Side-chain changes in an antibody Fv modelled against 7,8-dihydroneopterin aldolase

The starting design was an antibody Fv set against a largely helical surface of bacterial 7,8-dihydroneopterin aldolase.

Target: MDTIYLTDLRLEATLGVPAWERALPQPVRLDLELEVELAAAGASDDVADTVDYAAVTERLRAVAADGEYRLLEALAERLAATVLGEFPVAAARLRLDKSGAVPGCGPTGVAIRREAG

Starting design: VH: DVQLQESGPSLVKPSQTLSLTCSVTGDLSKVYQVSWIRKFPGNRLEYMGYVFFDGDTGYNPSLKSRISITRDTSKNQYYLDLNSVTTEDTATYYCANLPNNYWGQGTLVTVSA VL: DIVLTQSPATLSVTPGNSVSLSCRASQSVGSNLHWYQQKSHESPRLLIKFVSRLMSGIPSRFSGSGSGTDFTLSINSVETEDFGMYFCQQNPGYLSTFGGGTKLEIK

All structures and binding outcomes were computed, and none was measured. Numbering runs sequentially along each chain, without an antibody numbering scheme.

VH Phe52 and Phe53 lay against target Arg78, which formed salt bridges with VH Asp54 and Asp56. VH Tyr32 met target Glu77 and Ala81, while VH Pro99 and Asn100 reached target Gly85 and Gly117. VL Phe50 covered target Glu86 to Pro88, and VL Tyr94 rested on target Arg59.

1. VH Y32Q with VL P92E was predicted to destabilize the complex greatly. VH Tyr32 had hydrogen-bonded to target Glu77, and VL Pro92 had grazed target Glu86. The mutant could not be placed reliably, so the contacts offered no explanation.

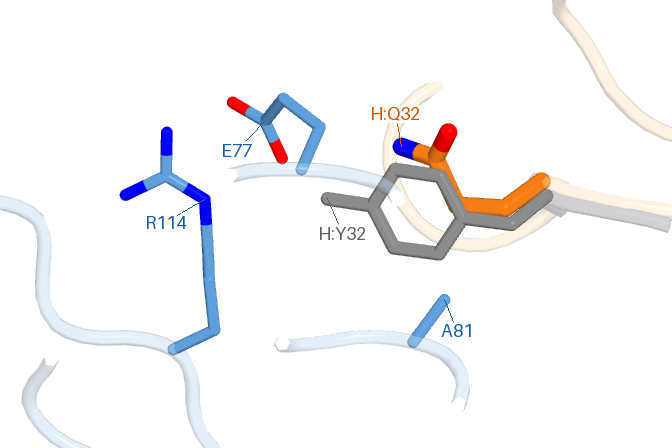
VH Y32Q laid onto the parent pose near target Glu77 and Ala81, with the old side chain gray, the new one orange and target residues blue. These views use one predicted model apiece and draw its polar contacts as dashes; only those that persist from model to model count as bonds in the text.

2. With VH Y32F, predicted affinity fell. Phenylalanine still touched target Ala81 but lost both the hydrogen bond and the packing with target Glu77. A wholly nonpolar ring may be a poor neighbor for that carboxylate.

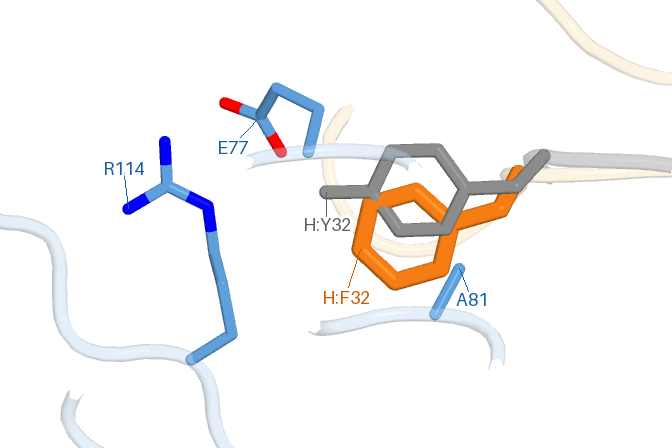
VH Y32F beside target Glu77 and Ala81.

3. VL S31Q with VL F50W was predicted to strengthen binding. VL Gln31 hydrogen-bonded to the backbone of target Ala48, where serine had made no lasting contact. VL Trp50 covered target Glu86, Phe87 and Pro88 as before, with a broader ring. Longer reach and greater surface could each have helped, and both changes entered the parent sequence.

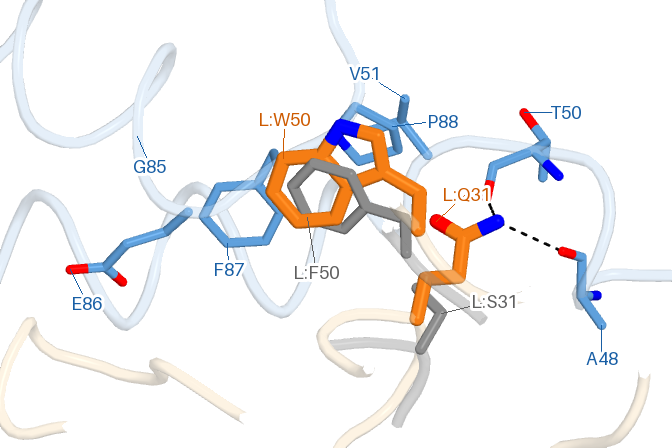
VL S31Q and F50W with target Ala48, Glu86, Phe87 and Pro88.

4. VH D54K with VL G93A was computed to be unfavorable. VH Asp54 had bridged to target Arg78 and hydrogen-bonded to target Tyr69; lysine instead met the backbone of target Asp66 in an altered pose. VL Ala93 lay against target Glu86 without glycine's backbone hydrogen bond. Charge reversal beside Arg78 was a plausible cause, though it was not isolated.

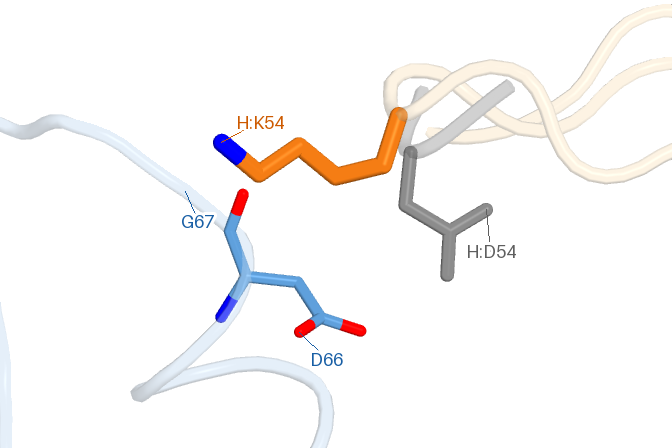
VH D54K near target Asp66 and Gly67, with the old binder laid onto the new pose.

5. Predicted affinity rose with VH Y32Q alone, which joined the parent sequence. Glutamine kept the contact with target Ala81 but gave up the hydrogen bond to target Glu77, so the contacts did not explain the gain. Since phenylalanine had also lost that bond, a flexible polar group may simply suit this site. The result cast suspicion on VL P92E in the first mutant, although the parent then differed.

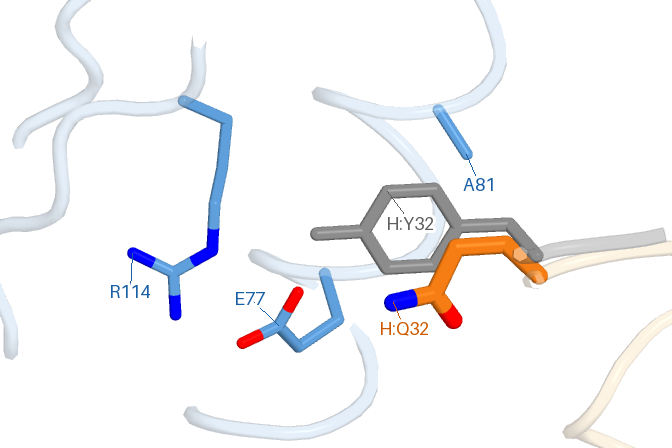
VH Y32Q beside target Glu77 and Ala81.

6. VH N100I with VL W50F was predicted to weaken binding. Isoleucine, lacking an amide, lost the hydrogen bond from VH Asn100 to the backbone of target Gly117. The smaller VL ring still met target Glu86 to Pro88. VL Arg53 gained packing and a backbone hydrogen bond at target Pro88, evidently too little to compensate.

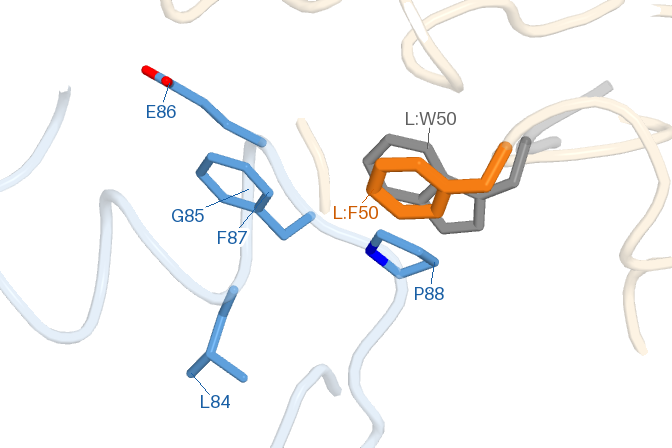
VL W50F against target Glu86, Phe87 and Pro88.

7. VL N32A with VL G93N left predicted affinity about the same. Alanine gave up the hydrogen bond from VL Asn32 to the backbone of target Glu86, while VL Asn93 settled against target Arg59, which glycine had only brushed. The effects may have cancelled, or both may have been small. The parent sequence was retained.

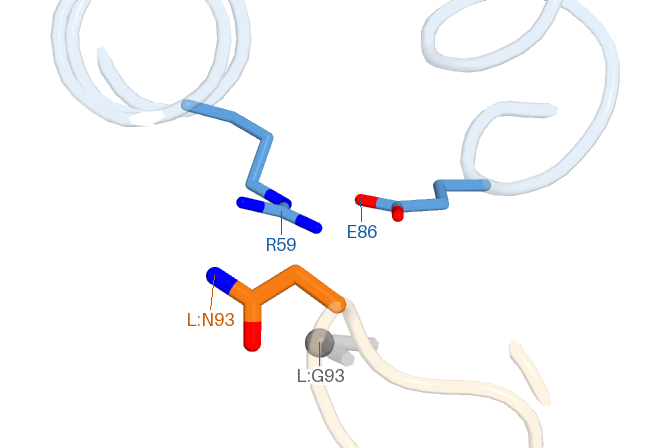
VL G93N near target Arg59 and Glu86.

8. VL G93F was predicted to destabilize the complex. Where glycine had made only glancing contact, the ring pressed against target Ala81, Thr82, Gly85 and Glu86. However, VH Pro99 lost target Gly85, and VH Asn100 lost its bond to target Gly117. The added bulk apparently displaced CDR-H3, costing more than it contributed.

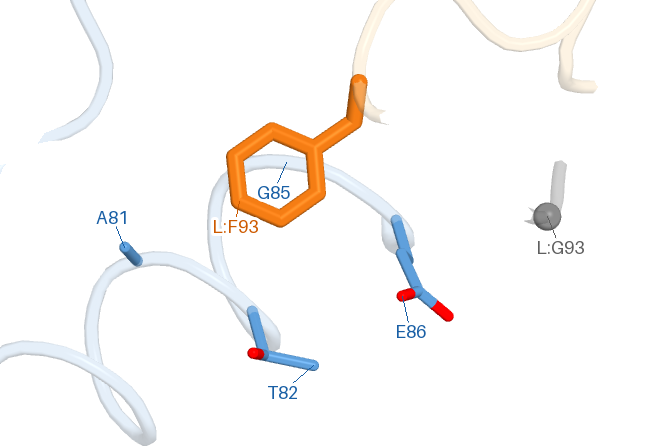
VL G93F against target Ala81, Thr82, Gly85 and Glu86, with the old binder laid onto the new pose.

9. Predicted affinity fell sharply with VL Q31E and VL R53Q, and no dependable pose emerged. VL Gln31 had bonded to the backbone of target Ala48, and VL Arg53 had skimmed target Pro88. Glutamate cannot donate a side-chain hydrogen bond, and both changes made VL more negative near acidic target residues, either of which might have mattered.

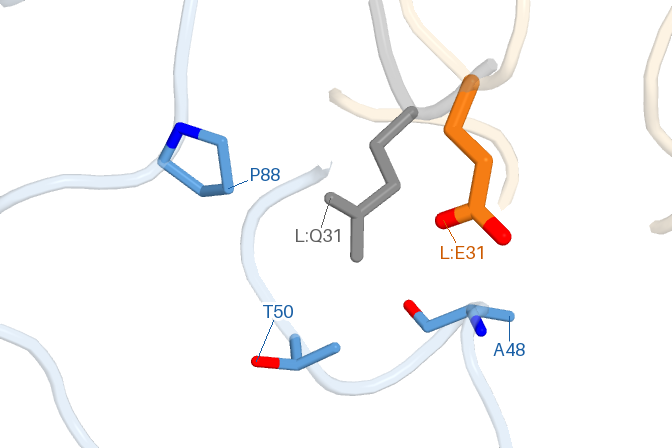
VL Q31E near target Ala48, Thr50 and Pro88.

10. VH P99F with VL R53G was computed to be highly unfavorable. VH Phe99 met target Gly85 as proline had, and VL Gly53 lost the slight contact with target Pro88. Such small differences did not account for the fall; ring bulk or the lost positive charge may have contributed.

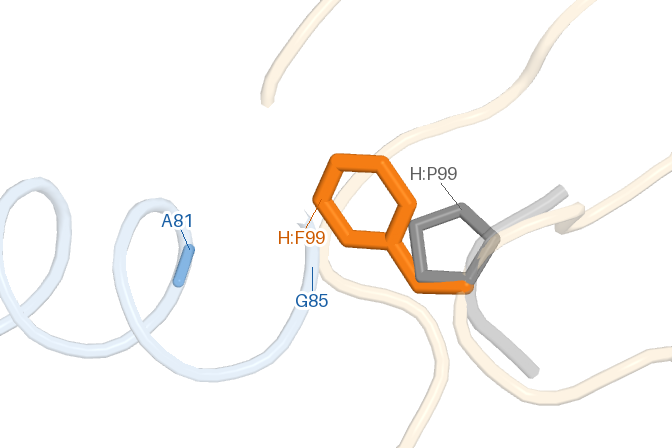
VH P99F near target Ala81 and Gly85.

11. VH D54S with VL P92H was predicted to weaken binding greatly, and the mutant's placement was uncertain. Serine could not reproduce the salt bridge from VH Asp54 to target Arg78. VL Pro92, only marginally in contact with target Glu86, may have held CDR-L3 in shape. Neither change could be singled out.

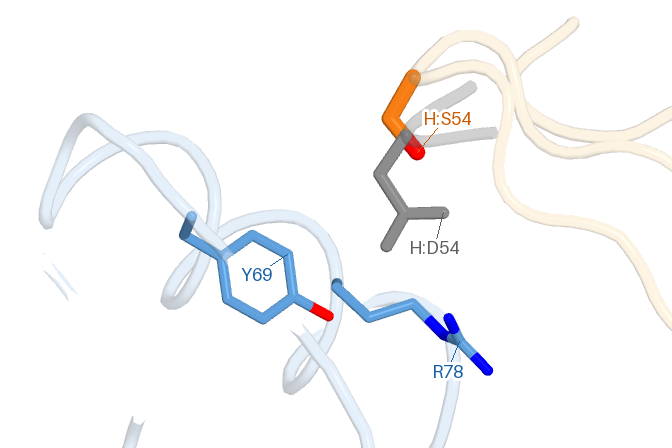
VH D54S laid onto the parent pose near target Tyr69 and Arg78.

12. With VH N100L and VL N32K, predicted affinity fell. VH Leu100 lost the backbone hydrogen bond to target Gly117, as isoleucine had. VL Lys32 lost the one to target Glu86 and formed no salt bridge despite its complementary charge. Short amides seemed better matched to these backbone groups.

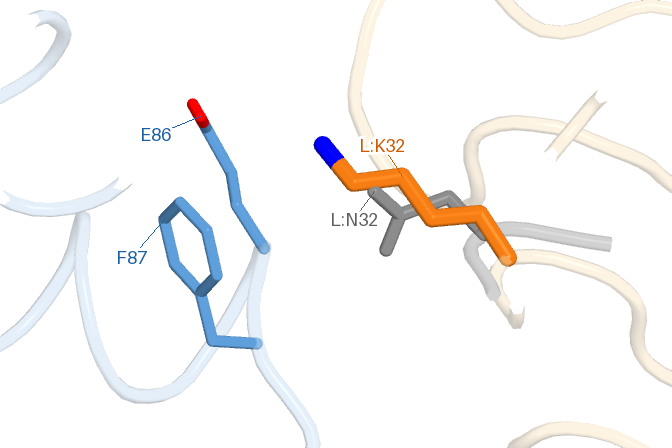
VL N32K near target Glu86 and Phe87.

13. VH L28S with VH P99I was predicted to stabilize the complex, and both changes were carried into the parent sequence. VH Ile99 touched target Leu84 as well as Gly85, suggesting that a branched aliphatic group fitted this helix end. VH Phe53 also gained target Ala74, and VL Tyr94 gained target Glu86. Neither residue at VH 28 made lasting target contact, but an indirect contribution remained possible.

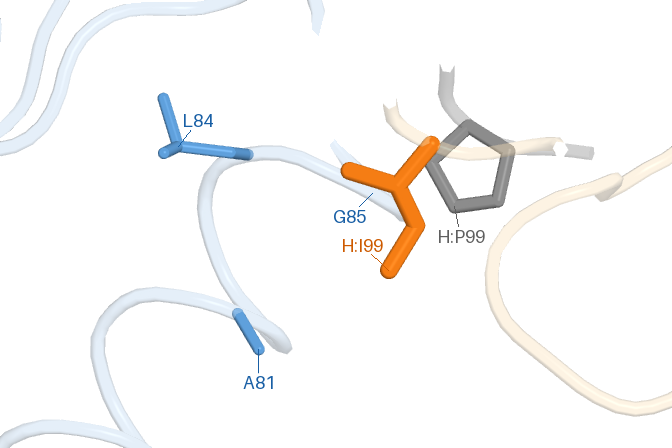
VH P99I near target Ala81, Leu84 and Gly85.

14. VH F52W with VL L95I was computed to be unfavorable. Tryptophan kept phenylalanine's contacts with target Arg78 and Ala81, and VL 95 stayed clear of the target. Elsewhere, VH Asp54 no longer packed against Arg78, and VL Tyr94 lost target Glu86, hinting at crowding.

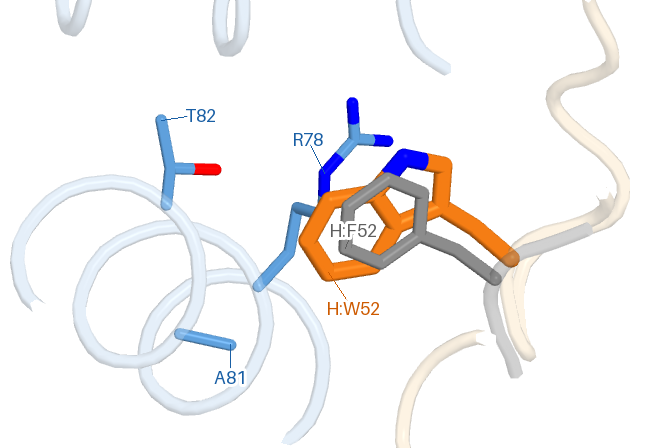
VH F52W beside target Arg78, Ala81 and Thr82.

15. VH F52W alone was predicted to weaken binding, so the tryptophan needed no second change to lower the outcome. It again met target Arg78 and Ala81, while VL Tyr94 lost both target Arg59 and Glu86. The larger ring probably disturbed the fit of the neighboring VL loop.

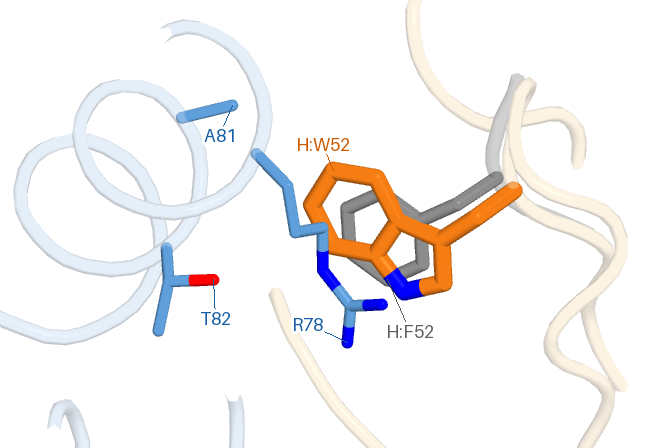
VH F52W with target Arg78, Ala81 and Thr82.

The best design was mutant 13, carrying VH L28S, Y32Q and P99I with VL S31Q and F50W. Its predicted binding was far stronger than that of the starting design, and its interface was modelled with moderate confidence.

Final design: VH: DVQLQESGPSLVKPSQTLSLTCSVTGDSSKVQQVSWIRKFPGNRLEYMGYVFFDGDTGYNPSLKSRISITRDTSKNQYYLDLNSVTTEDTATYYCANLINNYWGQGTLVTVSA VL: DIVLTQSPATLSVTPGNSVSLSCRASQSVGQNLHWYQQKSHESPRLLIKWVSRLMSGIPSRFSGSGSGTDFTLSINSVETEDFGMYFCQQNPGYLSTFGGGTKLEIK

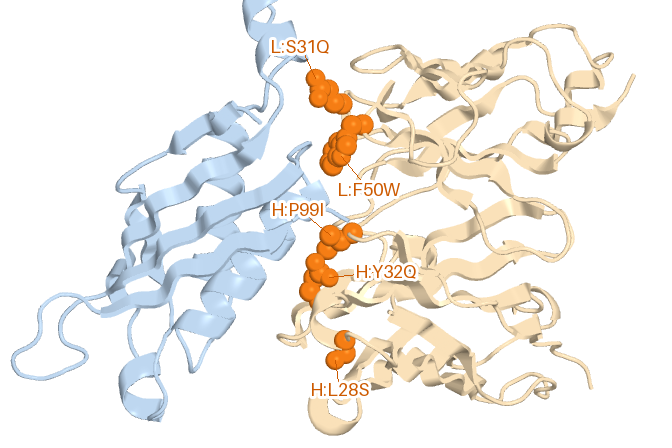
The whole final complex, with the target pale blue, the binder pale orange and side chains that differ from the start as orange spheres.

The predictions favored surrounding target Arg78 with phenylalanines at VH 52 and 53 and aspartates at VH 54 and 56, although VH 53 and 56 were never varied. They also favored glutamine at VH 32 beside target Ala81, isoleucine at VH 99 against Leu84 and Gly85, tryptophan at VL 50 over Gly85 to Pro88, and amides at VL 31 and VH 100 for the backbone of Ala48 and Gly117. VL Tyr94 completed the interface at target Arg59 and Glu86. Of these preferences, only those at VH 32 and 52 rested on single changes.

The predictions argued against tryptophan at VH 52 and phenylalanine at VH 32 or VL 93. Less certainly, because the changes were paired, they disfavored aliphatic residues at VH 100, phenylalanine at VH 99, glutamate at VL 31, and replacing VH Asp54, VL Arg53 or VL Pro92.